The target was restriction endonuclease subunit R from a Bacteroidales bacterium.

Target sequence: MQRLNLPEYPAKTRVVDGQQQIFDDVRMKYVALIPEEWVRQQFIGYLINDRKYPKSLIAVEHPLTINGVSHRADIVVFKSDGKPLVVVECKAPEVAISQNVVQQISRYNIFLKAPILILTNGITHFCAQIDFGSSSSKQLTTIPFYDELKMIYV

Starting binder: QINIFDLLAQSEIDEAKESGDEDYEKVTSEDIIKIFRESNSFEELKEAMEKAGLGKAYEKFVKEIQ

All structures and binding effects described here were computed, not measured.

The first round, Leu7Tyr/Leu8Phe, was predicted to bind far more weakly than the starting binder and gave no reliable complex. Both leucines of the binder's first helix had rested on a target helix, Leu7 against Gln99, Val102 and Gln103, and Leu8 against Gln103, Ser106, Arg107 and Ile110. Two rigid rings may have been too bulky for that fit.

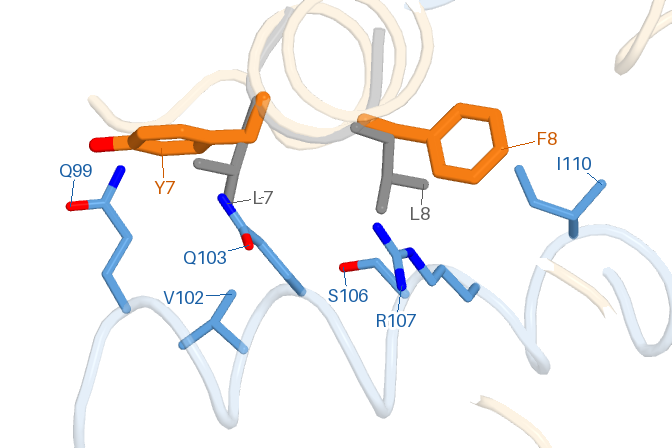
Leu7Tyr/Leu8Phe beside target Val102, Gln103 and Ile110, with old side chains gray, new ones orange and target residues blue. Dashes in these pictures mark polar contacts in a single prediction; the text goes by what most predictions agree on, which may be fewer bonds.

With Phe5Ile/Phe42Glu/Glu43Pro/Leu45Met, predicted affinity fell steeply and the binder's placement became uncertain. Phe5 had covered target Ile130 and Phe132, while in the third helix Phe42 had met target Ile66 and Phe111, and Leu45 had also touched Phe111. A charge in this nonpolar patch and a proline in the helix were both plausible liabilities.

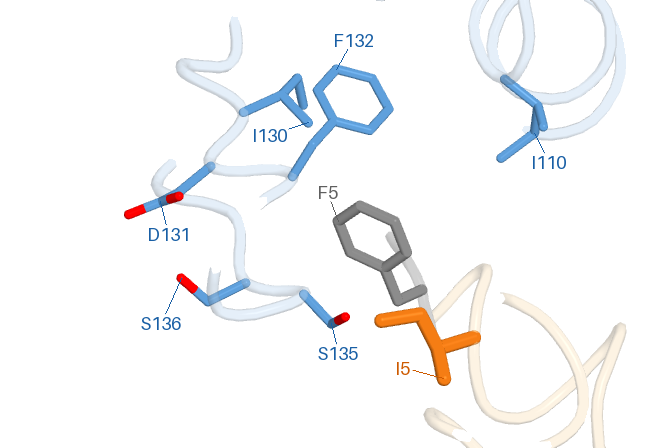
Phe5Ile, overlaid on the earlier pose, near target Ile130 and Phe132.

Phe5His left predicted affinity essentially unchanged. Histidine kept the ring's contacts with target Ile130, Phe132, Ser135 and Ser136 and added hydrogen bonds to the backbone of Asp131 and Ser136, although binder Ser11 lost its bond to target Arg107. The new bonds may only have repaid the cost of shielding a polar ring from water. The mutation was not kept.

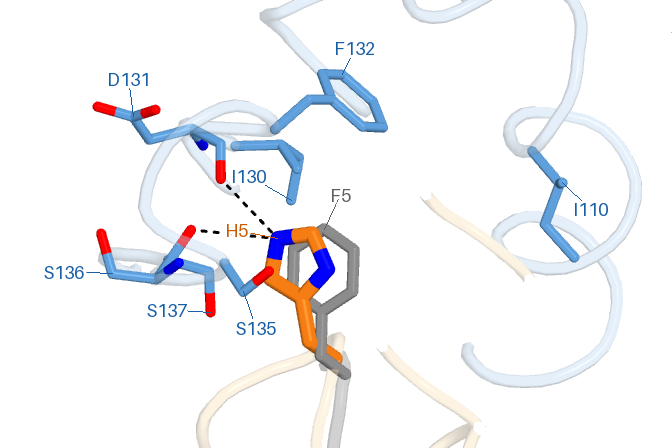
Phe5His among target Ile130, Asp131, Phe132 and Ser136.

Ile2Thr/Asn3Glu was predicted to bind about as well as the starting binder, which remained the working design. Threonine reached target Phe126, whereas isoleucine had only grazed Gln99 and Ser137. Glutamate retained the hydrogen bond to target Ser137 and exchanged a bond to the backbone of Ser135 for one to that of Ser137. At the other end, binder Ile65 lost contact with target Arg107 and Tyr108.

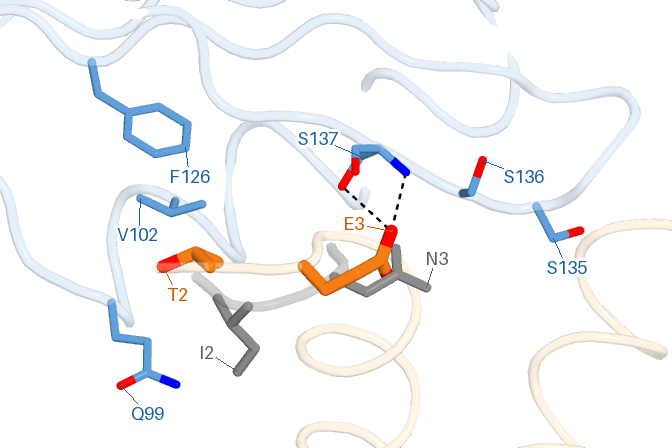
Ile2Thr/Asn3Glu near target Phe126, Ser135 and Ser137.

Predicted affinity dropped sharply with Ile4Pro/Phe5Trp/Asn40Val/Ser41Ala, and no dependable pose emerged. Binder residues 40 and 41 had been marginal to the interface, but Ile4 had lain against target Val102 and Phe126 and hydrogen-bonded through its backbone to Ser137. Proline, which lacks an amide hydrogen, could have disturbed that arrangement, and tryptophan could have crowded the neighboring site.

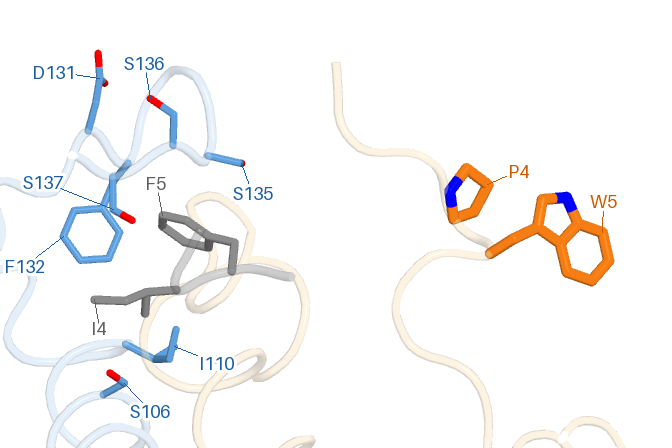
Ile4Pro/Phe5Trp, overlaid on the earlier pose, near target Phe132, Ser135 and Ser137.

Phe42Trp was predicted to bind more tightly and became the working design. The indole preserved the contacts with target Ile66 and Phe111 and extended to Asn67. Binder Tyr58 and Val62 also reached Asn67, and Ser39 met Phe111, while the salt bridge from binder Glu12 to target Arg107 disappeared. Fuller engagement of the Asn67 loop probably outweighed that loss.

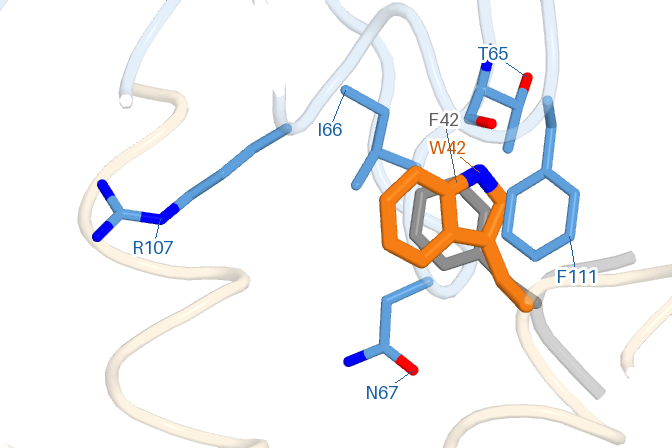
Phe42Trp beside target Ile66, Asn67 and Phe111.

The next round, Ser19Val/Asp21Glu/Thr28Ser/Trp42Phe, lowered predicted affinity. The first three positions had no lasting contact with the target before or after. Restoring phenylalanine removed the contact between residue 42 and target Asn67, and binder Tyr58 lost a hydrogen bond there, even as the Glu12 salt bridge returned. Reversal of the previous gain was the simplest explanation, so Trp42 stayed.

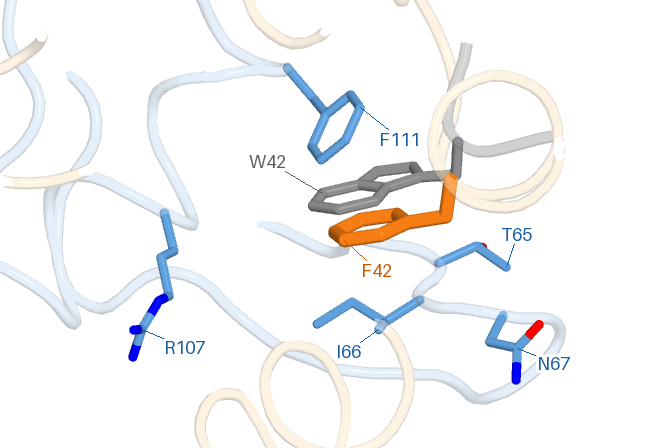
Trp42Phe beside target Ile66, Asn67 and Phe111.

Ser41Met/Trp42Ser/Phe61Asp/Glu64Leu was predicted to bind much more weakly, with no credible docked structure. Besides replacing the tryptophan, it altered two residues of the binder's fourth helix: Phe61, which had leaned on target Arg107 and Ile110, and Glu64, which had formed a salt bridge with Arg107. Putting a charge against nonpolar surface while removing an ion pair was probably costly, though no single mutation could be blamed.

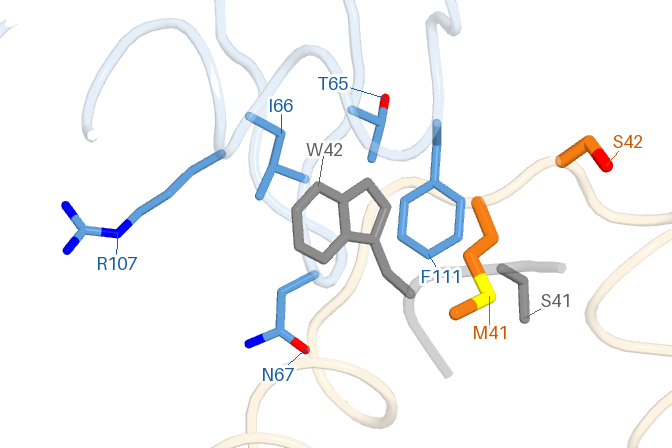
Ser41Met/Trp42Ser, overlaid on the earlier pose, near target Ile66, Asn67 and Phe111.

Ile33Lys/Trp42Ala produced a large rise in predicted affinity, and both mutations were carried forward. Lys33, in the second helix, settled against target Ser135, which isoleucine had scarcely reached. Alanine still touched target Ile66 and Phe111, and its backbone now hydrogen-bonded to Asn67, which binder Lys46 also contacted. A big ring was thus dispensable at position 42. A small side chain may have offered another way to engage the loop, by letting the helix approach it, but the two mutations were not tested separately.

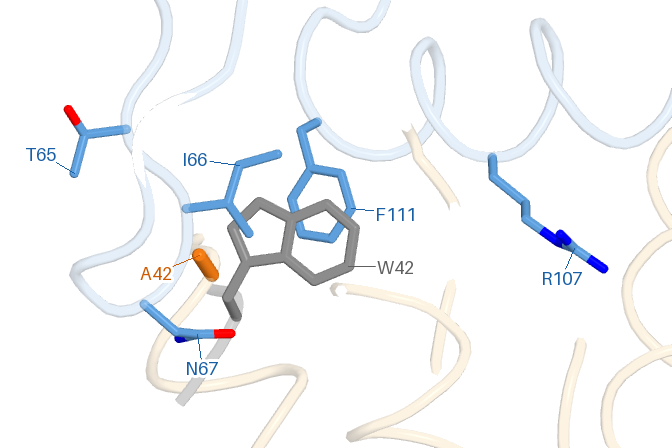
Trp42Ala beside target Ile66, Asn67 and Phe111.

Predicted affinity fell with Ile2Phe/Ser41Thr, and the pair was discarded. Phenylalanine lay against target Phe126 but lacked the backbone hydrogen bond that Ile2 had made to Ser137, and Thr41 merely brushed Phe111. Binder Ser39 gained a backbone bond to target Lys113, while Ala42 and Lys46 lost their links to Asn67.

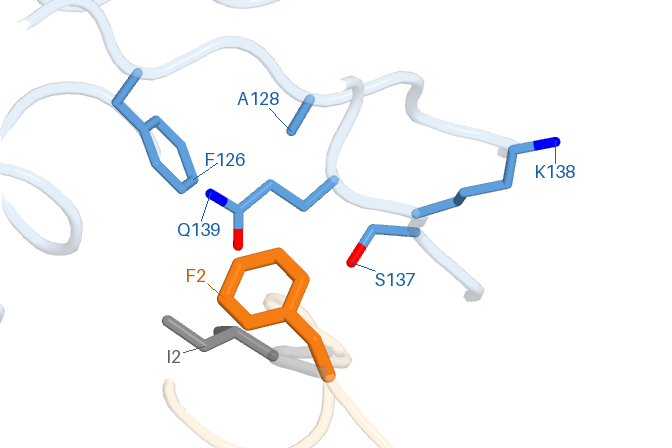
Ile2Phe near target Phe126, Ser137 and Gln139.

Ser41Thr/Val62Ile, in turn, was predicted to bind more tightly and became the working design. In the fourth helix, Ile62 contacted target Asn67, whereas valine had touched Ile66. Thr41 again only brushed target Phe111, binder Ser39 again bonded to Lys113, and the same two links to Asn67 were lost. Since this round and the previous one shared the threonine, their difference pointed to a benefit from Ile62, a penalty from Phe2, or both.

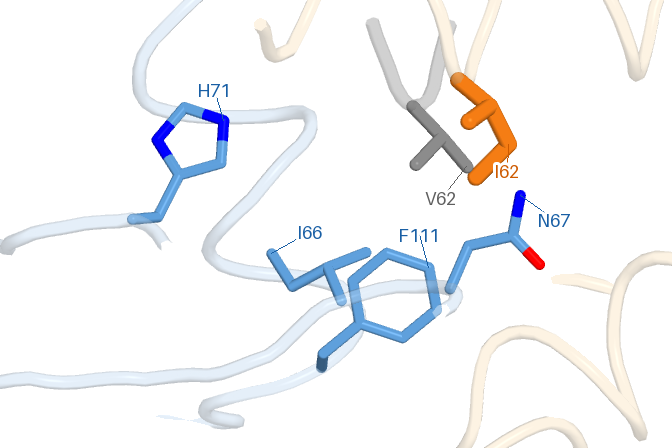
Val62Ile near target Ile66, Asn67 and Phe111.

Asn3Tyr/Ile4Thr/Phe5Ser/Ile62Leu brought a severe fall in predicted affinity and no trustworthy pose. Asn3 had hydrogen-bonded to target Ser135 and Ser137, and Ile4 and Phe5 had together covered Val102, Phe126, Ile130 and Phe132. Small hydroxyl-bearing residues would be expected to cover this hydrophobic surface poorly. Any effect of Leu62, at the site facing target Asn67, was hidden among the other changes.

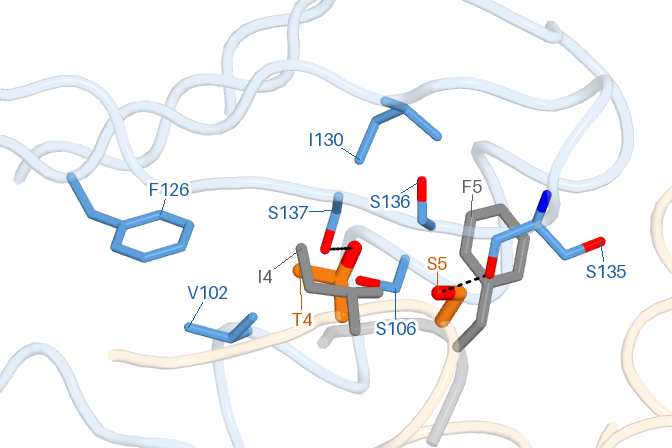
Ile4Thr/Phe5Ser near target Val102, Phe126, Ile130 and Ser137.

Ser11Glu made no appreciable difference to predicted affinity and was not adopted. It converted a hydrogen bond with target Arg107 into a salt bridge. An ion pair near solvent often gains little over a neutral bond, because both charges must shed some water to form it.

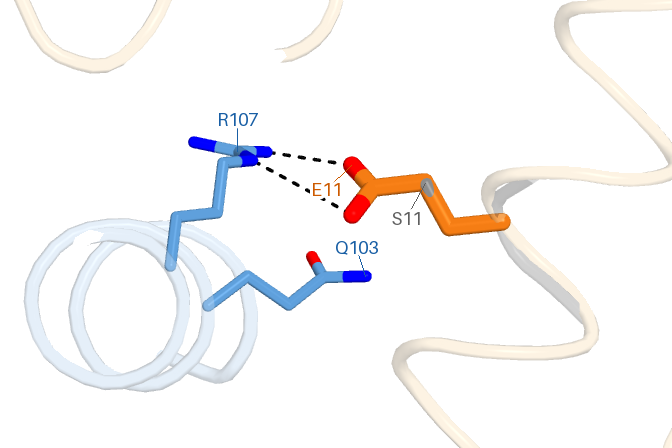
Ser11Glu beside target Gln103 and Arg107.

The single mutation Ser39Glu was predicted to bind far more weakly. This loop residue kept its backbone hydrogen bond to target Lys113, and elsewhere binder Ala42 gained contact with target Ile66 while Leu8 lost contact with Gln103. These modest shifts did not explain so large a fall. Serine remained in place.

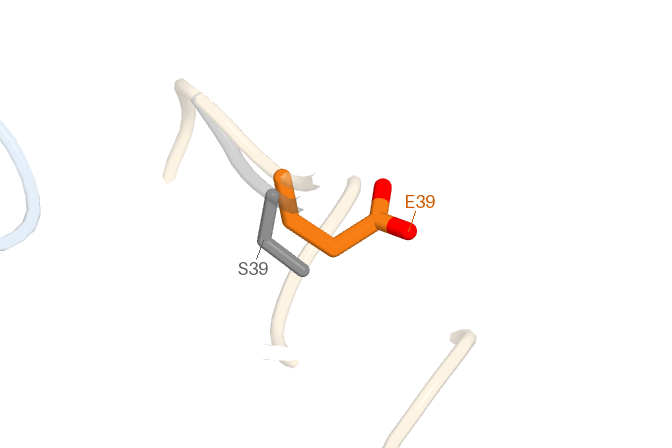
Ser39Glu, with no target residue close enough to be drawn.

Phe5Ile, now tried alone, held predicted affinity about level. Isoleucine retained target Ile130 and Ser135 but gave up Asp131, Phe132 and Ser136, and binder Leu8 gained contact with Arg107. The site evidently did not require a ring, which suggested that the collapse in the second round owed more to the accompanying mutations. The working design kept Phe5.

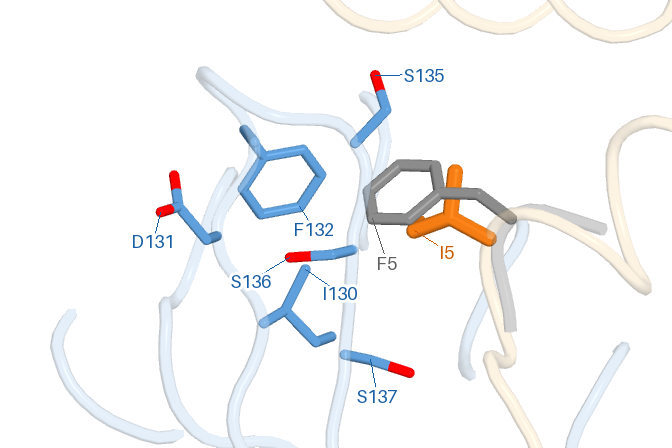
Phe5Ile near target Ile130, Phe132 and Ser135.

With Ser39Gly/Glu64Ser, the binder was predicted to bind more weakly and the working design stood. Glycine preserved the backbone bond to target Lys113. Ser64 hydrogen-bonded to target Gln104 and Arg107 where glutamate had lain against Arg107, but binder Asn3 lost its bonds to the backbone of target Ser135 and Ser137. A more flexible loop or the missing negative charge beside the arginine could have been responsible.

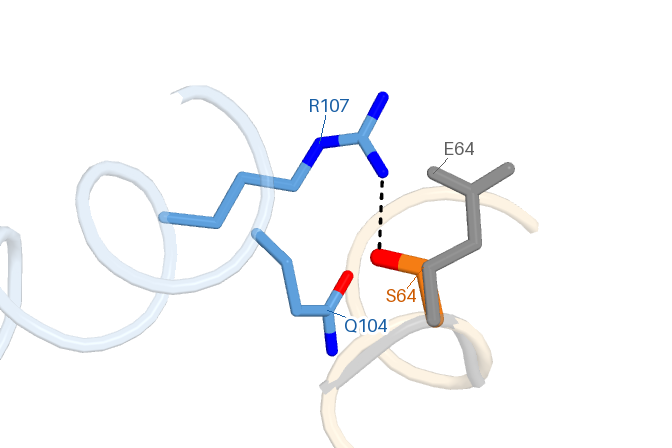
Glu64Ser beside target Gln104 and Arg107.

Predicted affinity rose with Ile4Val/Glu15Ser/Phe36Leu/Arg37Gly, and all four entered the working design. Val4 kept the backbone bond to target Ser137 and shifted from Val102 and Phe126 to Ile130, while binder Ile2 took up Phe126 and bonded to Gln139, and Leu7 met Val102. Leu36 maintained the contact with target Ile110. Gly37 gave up the arginine's contacts with target Phe132, Gly133 and Ser135 but made a backbone bond to Lys113, as residue 36 had before. Ser15 stayed off the interface. The smaller side chains may collectively have allowed a better fit.

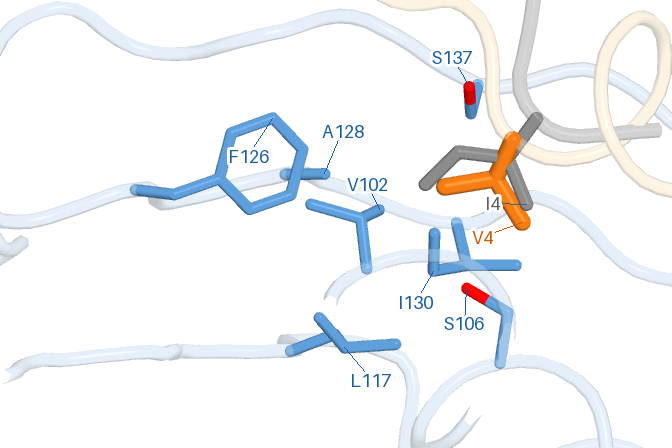
Ile4Val among target Val102, Phe126, Ile130 and Ser137.

Ile2Val was predicted to bind about as tightly as the working design and was not retained. Valine lost the contact with target Val102 but kept Phe126 and the backbone bond to Gln139, suggesting that the extra carbon of isoleucine contributed little.

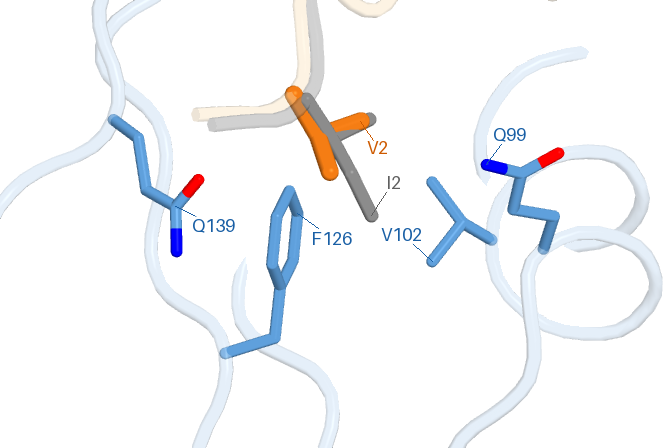
Ile2Val near target Val102, Phe126 and Gln139.

Val4Gln/Leu36Val/Glu64Ile/Ile65Asp cut predicted affinity drastically and left the binding mode unresolved. It placed polar groups where Val4 had met target Ile130 and where Ile65 had met Ile66, His71 and Phe111. It also shortened the side chain facing target Ile110 and removed the salt bridge from Glu64 to Arg107. Several chemical mismatches probably acted together.

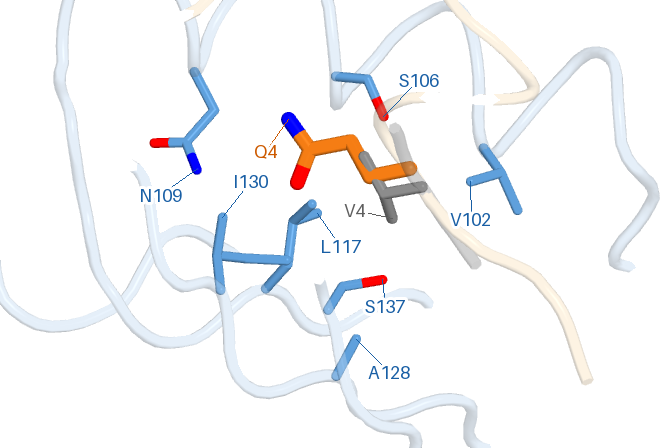
Val4Gln near target Val102, Ile130 and Ser137.

The best design overall came from the seventeenth round and differed from the start by Ile4Val/Glu15Ser/Ile33Lys/Phe36Leu/Arg37Gly/Ser41Thr/Phe42Ala/Val62Ile. It was predicted to bind far more tightly than the starting binder, through a confidently modelled interface.

Final binder: QINVFDLLAQSEIDSAKESGDEDYEKVTSEDIKKILGESNTAEELKEAMEKAGLGKAYEKFIKEIQ

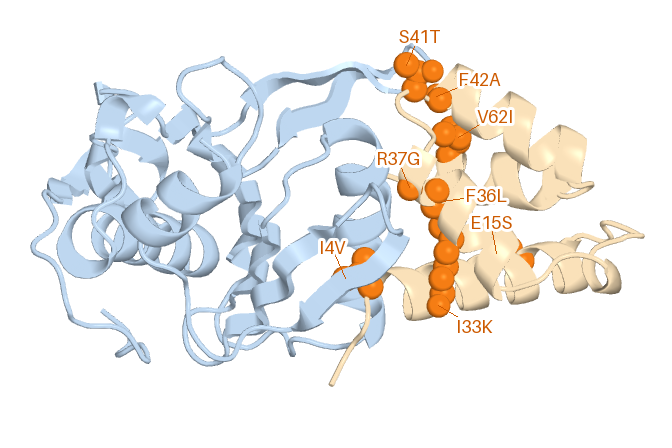
The final complex, with the target pale blue, the binder pale orange and side chains that differ from the start as orange spheres.

The predictions favored a binder that covered two largely hydrophobic regions of the target with side chains of moderate size. The first, around target Val102, Phe126, Ile130 and Phe132, suited isoleucine or valine at binder positions 2 and 4, and phenylalanine, histidine or isoleucine at 5, with Leu7 and Leu8 along the adjoining target helix. The second, around target Ile66, Ile110 and Phe111, was served by binder Leu36, Leu45, Phe61, Ile62 and Ile65. At position 42, beside the target's Asn67 loop, tryptophan improved on phenylalanine, but alanine paired with Lys33 did best. Around these regions, the favored design made backbone hydrogen bonds to target Lys113, Ser135, Ser137 and Gln139, and met Arg107 with Ser11 and Glu64.

The clearest single change to avoid was glutamate in place of binder Ser39. The predictions also disfavored aromatic rings at both 7 and 8 and, on the less certain evidence of combined mutations, proline at 4 or 43, polar or charged residues at 4, 42, 61 and 65, and loss of the acid at 64. Extra hydrogen bonds at 5 and a salt bridge at 11 brought no clear predicted gain.